Q: What chemical problem does this site pose?

A: The target is the PRC barrel domain of ribosome maturation factor RimM from Thiobacillus denitrificans. Its site mixes aromatic and small hydrophobic side chains with acidic groups and exposed backbone, so a binder has to cover greasy surface while leaving polar atoms with partners. All structures and outcomes here are computed predictions, not laboratory measurements.

Q: The target sequence is: ENEFYWSDLIGLTVMNREGVELGKVDSLMESGAHDLLVVKGRREHLIPFVAAFVGKVDLAGGTVEVDWGEDY

The starting nanobody, numbered sequentially rather than by an antibody scheme, is: EVQLAESGGGLVEPGGSLRLSCAASGRLEDYHGVGWGRQAPGKQRELVATILQGNIKMYVDSVKGRFTISRDNAKNTVYLQMNSLKPEDTAVYYCNAYRLEGKVPKTDSWGQGTQVTVSS

Folding the sequences together gives this model.
């Protein structure tokens, strides 16, 4: 199944659905009922994991796809 | 707003098992994230396991290999199967569900909680 641990996300390259690399997952920040991915690239993105997590997590390839804008 | 009711907690010896259930008043299929959190005495609530869109399941590291989250959409119920329980799993376990408005998460509800106590 598609089962993952939160720690598995650290270090993955974050790609949006348009193929833009947003950065790498640096850490997780707790935000009540959900966690935020702290993504560091050309700029910092704080991505609500539940809100942005609509794509594939590829641990072997080292990527996670999110529905998140480059200028968000 | 969905109403959530947890059940299945109790007192269990280390190494034992419990199965938590969370009954929802609405369709769980309509939610982007459903799952379980827990709060031990004197600690902040932490997420334990969550089912996301695409049936992606996420777990906190401390329950690796011991807990399994599942849901039954026909019954509007989320389950947490807890095996190999340890004293550090002692906490009030809360069910939660939420949906997005656009790209903004909206926390809809937390239940009242069910106590799990792991003690010899």
């Amino acid at each position: 199944e598609n089962e993952f641990y939160w720690s598995d996300l650290i270090g993955l390259t974050v790609m949006n659905r348009e193929g833009v690399e947003l950065g790498k997952v640096d850490s997780l920040m707790e935000s009540g009922a959900h966690d935020l991915l702290v993504v560091k690239g050309r700029r910092e993105h704080l991505i609500p994991f539940v809100a942005a997590f609509v794509g594939k997590v590829d641990l072997a390839g080292g990527t996670v796809e999110v529905d998140w804008g480059e200028d968000y | 707003e969905v109403q959530l009711a947890e059940s299945g907690g109790g007192l269990v010896e280390p190494g034992g098992s419990l199965r938590l259930s969370c009954a929802a008043s609405g369709r769980l299929e309509d939610y982007h994230g459903v799952g379980w959190g827990r709060q031990a005495p004197g600690k902040q609530r932490e997420l334990v396991a969550t089912i996301l869109q695409g049936n992606i399941k996420m777990y906190v590291d401390s329950v690796k290999g011991r807990f399994t989250i599942s849901r039954d959409n026909a019954k509007n119920t989320v389950y947490l199967q807890m095996n190999s329980l340890k004293p550090e799993d002692t906490a009030v376990y809360y069910c939660n569900a939420y949906r997005l408005e656009g790209k903004v998460p909206k926390t809809d509800s937390w239940g009242q909680g069910t106590q799990v106590t792991v003690s010899s």

Each variant is compared with the reference, the best design so far. What does L to Y at position 100, in the binder's CDR3, do?

A: Predicted binding is unchanged. L100 touches target A51, whereas tyrosine lies against H34, P48, V50 and F53 and hydrogen-bonds to H34. The wider contact brings no evident benefit, so leucine stays.

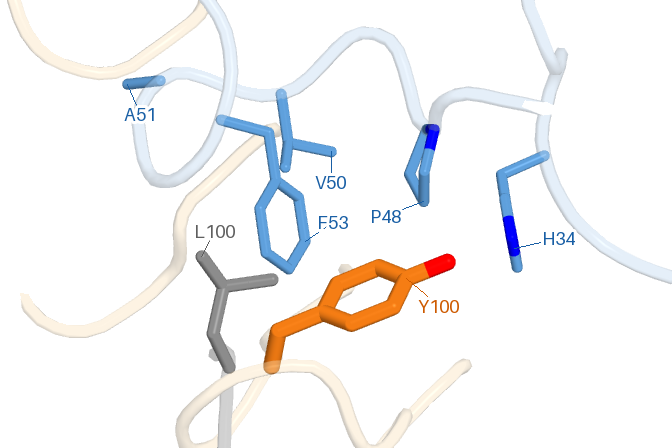
L to Y at position 100, with the old side chain gray, the new one orange, and target H34, P48, V50, A51 and F53 blue. These views use one predicted model apiece and draw its polar contacts as dashes; only those that persist from model to model count as bonds in the text.

Q: And L to I at position 100?

A: Again, predicted affinity holds level. Isoleucine trades target A51 for F53, one hydrophobic contact for another, and the starting design remains the reference.

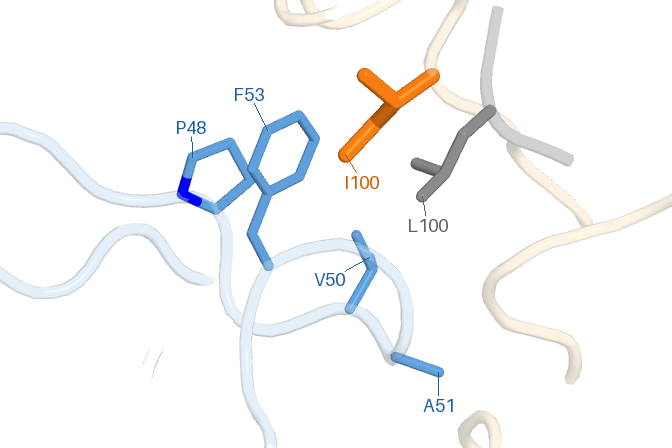
L to I at position 100, with target P48, V50, A51 and F53.

Q: What about Y to L at position 98, also in CDR3?

A: Predicted affinity increases. Tyrosine rests on target V50, while leucine reaches both V50 and H34, suggesting that a smaller aliphatic group fits better here. Binder framework residue D61 also gains hydrogen bonds to the backbone of target W6 and S7, although binder E46 approaches the like-charged target E30. This becomes the reference.

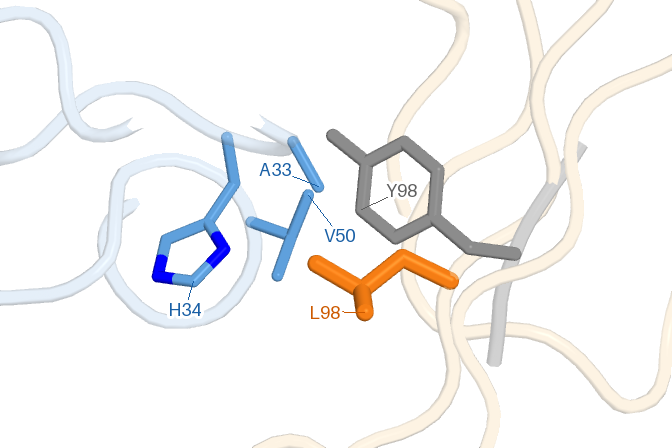
Y to L at position 98, with target A33, H34 and V50.

Q: How does L to V at position 98 fare alongside D to H at position 108, in CDR3?

A: Predicted binding is about the same. The shorter valine keeps target V50 but loses H34, and histidine gives up the aspartate's faint contact with target A33. Neither mutation is kept.

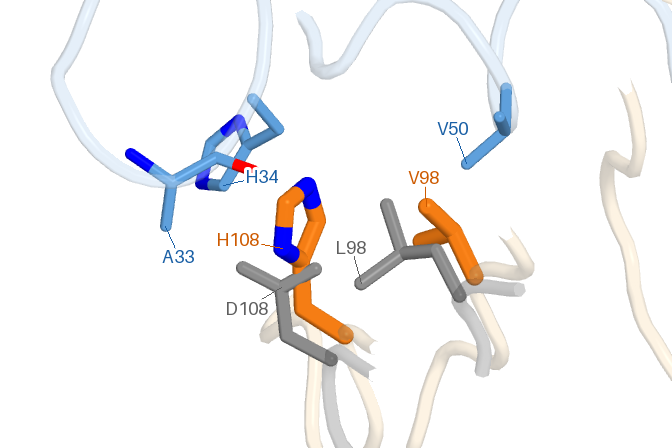
L to V at position 98 and D to H at position 108, with target A33, H34 and V50.

Q: In CDR2, what follows from I to L at position 56?

A: It leaves predicted binding unchanged. Leucine retains target F4 and F53 and adds N2 and F49. Losses elsewhere, including binder T50 against target F49 and binder L52 against target F53, may offset that. The reference stands.

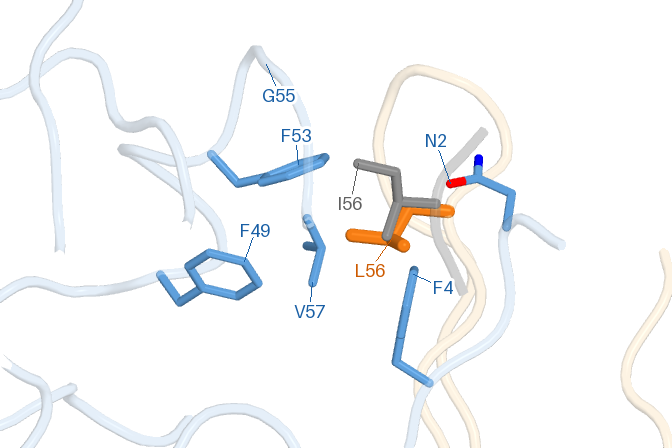
I to L at position 56, with target N2, F4, F49 and F53.

Q: What about M to V at position 58, in CDR2, with K to W at position 103, in CDR3?

A: There is no appreciable change in predicted affinity. Valine holds target F4, W6 and F49 but falls short of Y5 and L9. Tryptophan adds target A51 and D67 to the lysine's W68 and Y72. The effects may cancel, and both mutations are dropped.

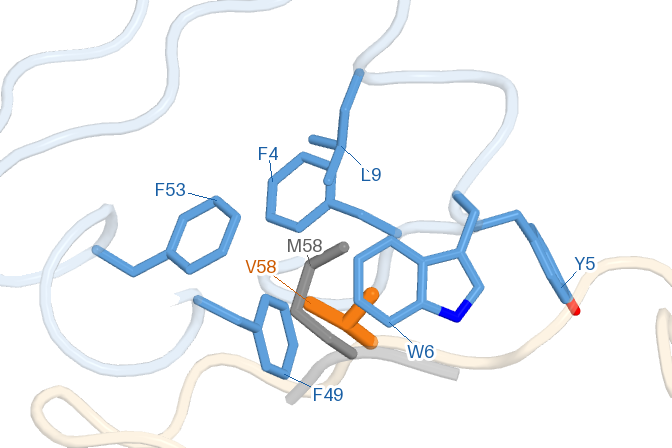
M to V at position 58, with target F4, Y5, W6, L9 and F49.

Q: And H to Y at position 32, in CDR1, with K to H at position 57, in CDR2?

A: Predicted binding is reduced, so the reference stays. There, binder H32 grazes target V50, while binder K57 lies against target E3 and pairs its backbone with those of N2 and F4. The variant cannot be placed reliably on the target, so contacts cannot explain the decline or assign it to either mutation.

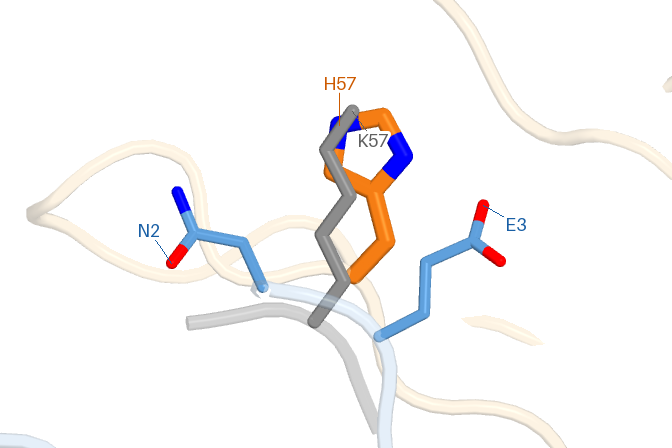
K to H at position 57, with target N2 and E3.

Q: What happens with G to S at position 33, in CDR1, plus I to L at position 56?

A: Predicted binding is improved, and both carry forward. Glycine only brushes target V50, but serine hydrogen-bonds to target H34. Leucine again adds target N2 and F49. Since leucine alone is neutral on the same reference, serine probably makes the difference, by itself or in concert with it.

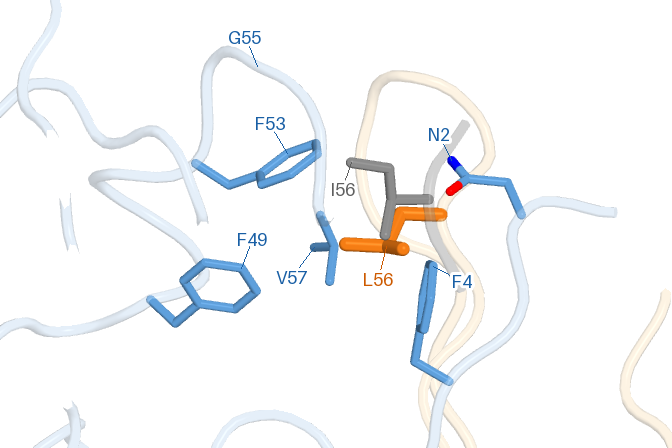
I to L at position 56, with target N2, F4, F49 and F53.

Q: How about L to T at position 56 with K to L at position 103?

A: Predicted affinity decreases sharply. Threonine keeps target N2 and F4 but loses F49 and F53. In this reference, binder K103 forms a salt bridge and a hydrogen bond with target D67; leucine can make neither, and rests on target F53 and W68. Either loss could matter, and the pair is discarded.

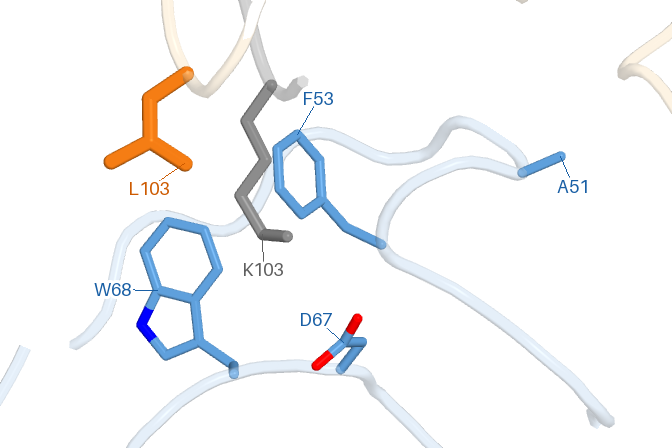
K to L at position 103, with target A51, F53, D67 and W68.

Q: What do L to T at position 52 and M to L at position 58 do in CDR2?

A: Together they increase predicted affinity, giving a new reference. Threonine preserves the contacts with target F49 and V50. Where methionine touches target F4, W6 and L9, L58 also meets Y5, D35 and F49. Its branched tip may fill this largely hydrophobic patch better, though neither mutation is tested alone. Binder L47 also gains a backbone hydrogen bond to target E30.

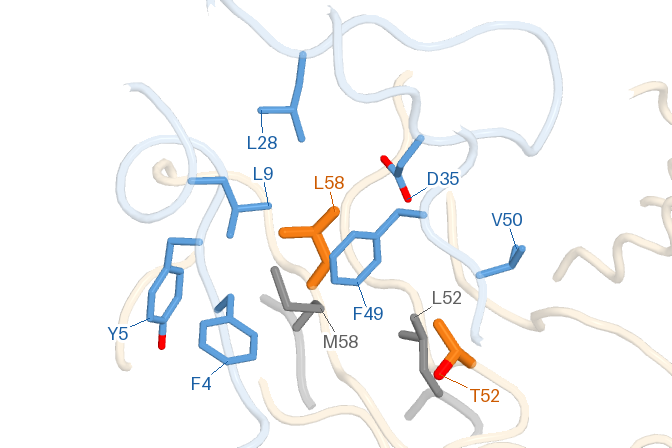
M to L at position 58 and L to T at position 52, with target F4, Y5, L9, D35, F49 and V50.

Q: Staying in CDR2, what about G to S at position 54 with Y to M at position 59?

A: Predicted binding is unchanged, and neither is retained. Serine, like glycine, hardly reaches target A51. Methionine reproduces the tyrosine's contacts with target E3 and Y5 and its backbone pairing with F4 and W6, which suggests the ring is dispensable.

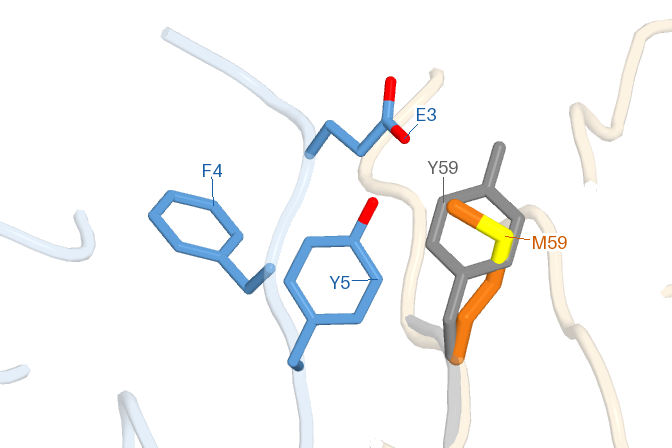
Y to M at position 59, with target E3, F4 and Y5.

Q: And D to N at position 108?

A: Predicted affinity decreases, so aspartate stays. It now hydrogen-bonds to the backbone of target A33, whereas neutral asparagine merely touches that residue. Binder N96 and L98 also lose A33, and binder T50 loses its hydrogen bond to target D35. This wider loosening may explain the cost.

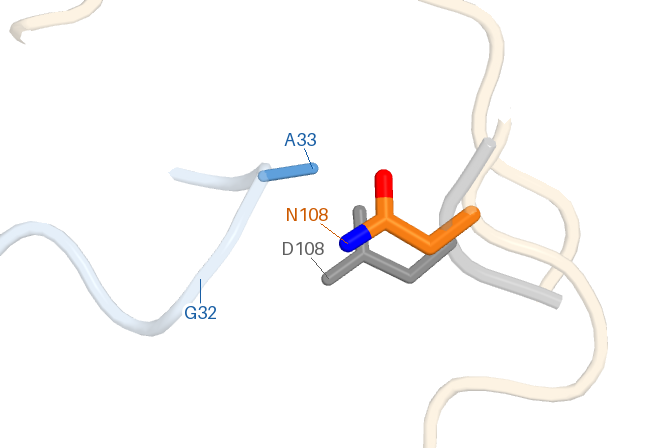
D to N at position 108, with target G32 and A33.

Q: What comes of L to K at position 98 with R to L at position 99, in CDR3?

A: Predicted binding is greatly reduced, and the reference holds. Lysine keeps target A33 and H34 and even adds a hydrogen bond to the A33 backbone. Position 99 has no lasting target contact either way. Partly burying the lysine's charge is a plausible penalty, but the two effects cannot be separated.

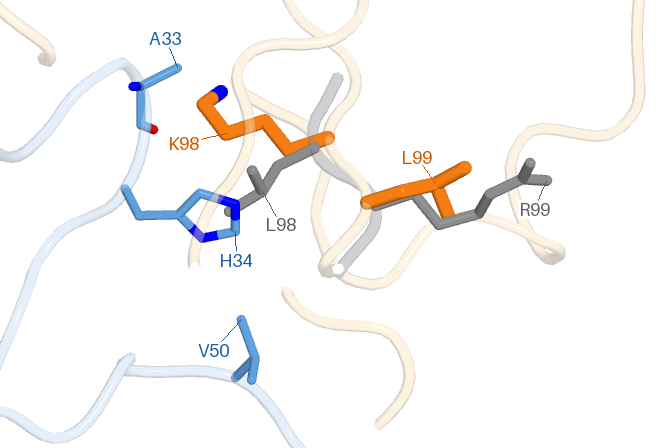
L to K at position 98 and R to L at position 99, with target A33, H34 and V50.

Q: How does L to V at position 56 fare with L to W at position 100?

A: The pair brings a large decrease in predicted affinity and is dropped. Valine keeps target F49 and swaps N2 for F4. Tryptophan touches target H34, P48, V50 and F53, just as L100 now does, while binder T52 loses target V50. These modest shifts do not explain so large a fall.

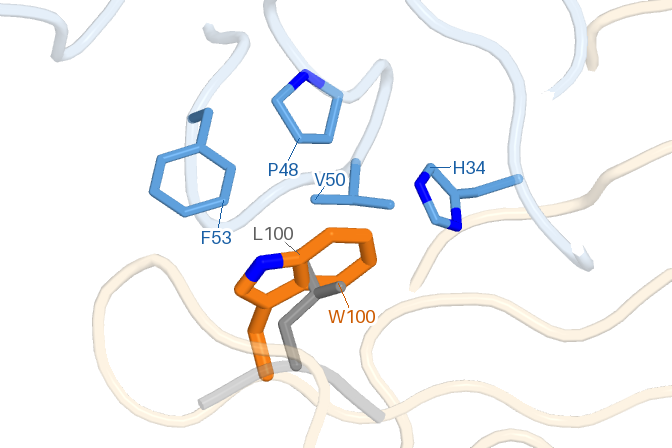
L to W at position 100, with target H34, P48, V50 and F53.

Q: What about G to N at position 54 with R to I at position 99?

A: Predicted binding is improved, and this variant becomes the reference. Asparagine settles against target A51, which glycine scarcely reaches. Isoleucine, like arginine, makes no persistent target contact, so any contribution is presumably indirect, perhaps through loop shape. The credit belongs to the pair.

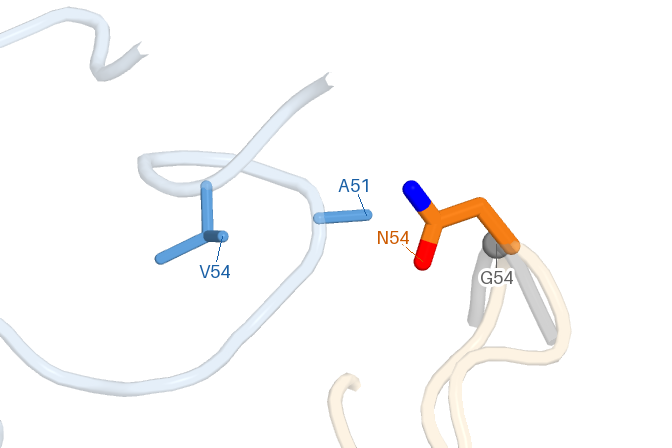
G to N at position 54, with target A51 and V54.

Q: And V to G at position 104 with K to V at position 106, both in CDR3?

A: Predicted affinity stays level. Position 104 has no stable target contact before or after. V106 gains target H34, but binder L100 loses target P48 and V50, and binder K103 loses target W68. The apparent trade is not adopted.

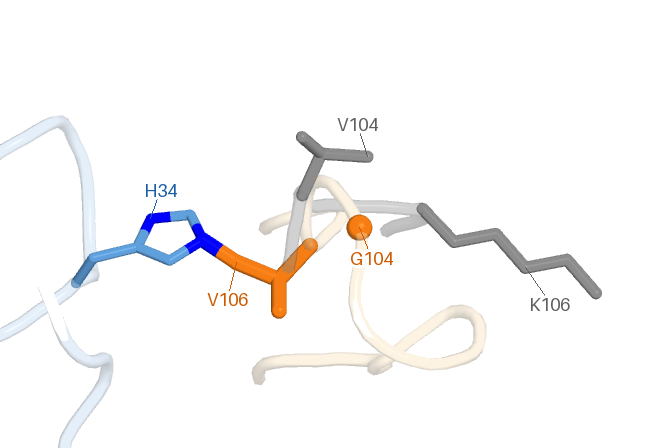
K to V at position 106 and V to G at position 104, with target H34 and the old binder laid onto the new pose.

Q: What does L to W at position 56 do with N to W at position 96, in CDR3?

A: Predicted binding is strongly reduced, so neither is kept. W56 spreads beyond target N2 and F49 onto target F4 and V54 through V57. W96 keeps target A33, hydrogen-bonds to its backbone and adds H34. Meanwhile binder G65, L98 and L100 lose contacts with target Y5, A33 and V50, respectively. The bulky rings may gain their contacts by disturbing the surrounding fit.

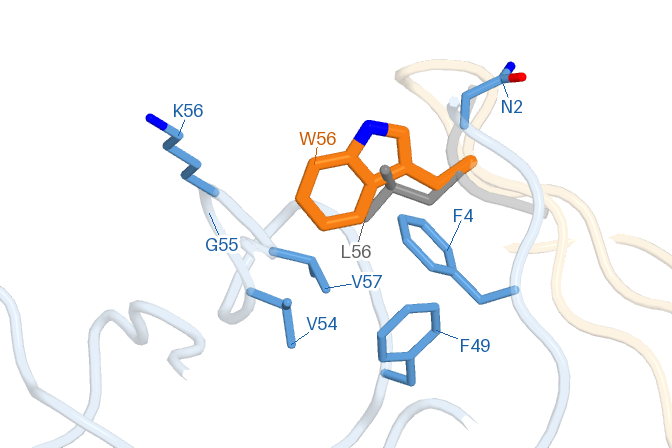
L to W at position 56, with target N2, F4, F49 and V54 through V57.

Q: How about L to H at position 56 with D to F at position 108?

A: Predicted binding is unchanged, and the reference stands. Histidine adds target F4 to N2 and F49. Phenylalanine touches target A33 without the aspartate's hydrogen bond, so either that bond is not essential or the pair compensates for it.

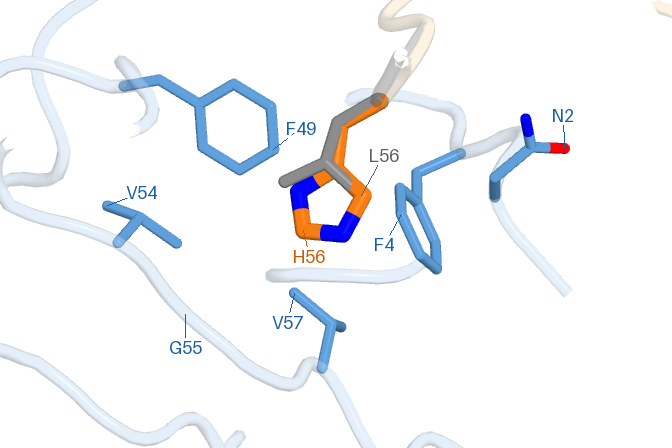
L to H at position 56, with target N2, F4 and F49.

Q: Which design is best overall?

A: The one carrying S33, T52, N54, L56, L58, L98 and I99. Its predicted binding is greatly improved over the start, and its interface is modelled with confidence.

Its sequence is: EVQLAESGGGLVEPGGSLRLSCAASGRLEDYHSVGWGRQAPGKQRELVATITQNNLKLYVDSVKGRFTISRDNAKNTVYLQMNSLKPEDTAVYYCNALILEGKVPKTDSWGQGTQVTVSS

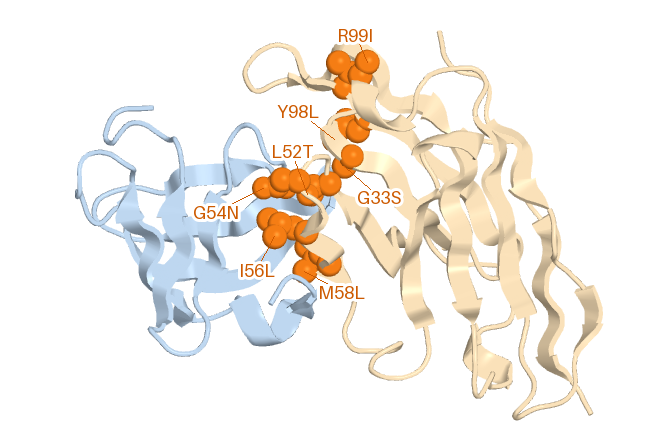
The whole final complex, with the target pale blue, the binder pale orange, and side chains that differ from the start as orange spheres.

Q: So what does this target want from a binder?

A: The predictions favor a CDR2 that pairs its backbone, at positions 57 and 59, with target N2, F4 and W6, supported by framework D61 bonding to target W6 and S7. Beside it, they favor leucines at binder positions 56 and 58 around target F49, accompanied by compact, polar T52 and N54.

Around target A33, H34 and V50, they favor medium aliphatic side chains at binder positions 98 and 100, although tyrosine is tolerated at 100. Serine appears useful at binder position 33, though its hydrogen bond is not evident in the final model, and aspartate is preferred to asparagine at 108.

The things to avoid are mostly seen in pairs, so each is only a suspect: lysine at 98, histidine at 57 with tyrosine at 32, leucine at 99 or 103, threonine or valine at 56, and tryptophan at 56, 96 or 100. On this surface, extra bulk and extra contacts do not by themselves increase predicted affinity.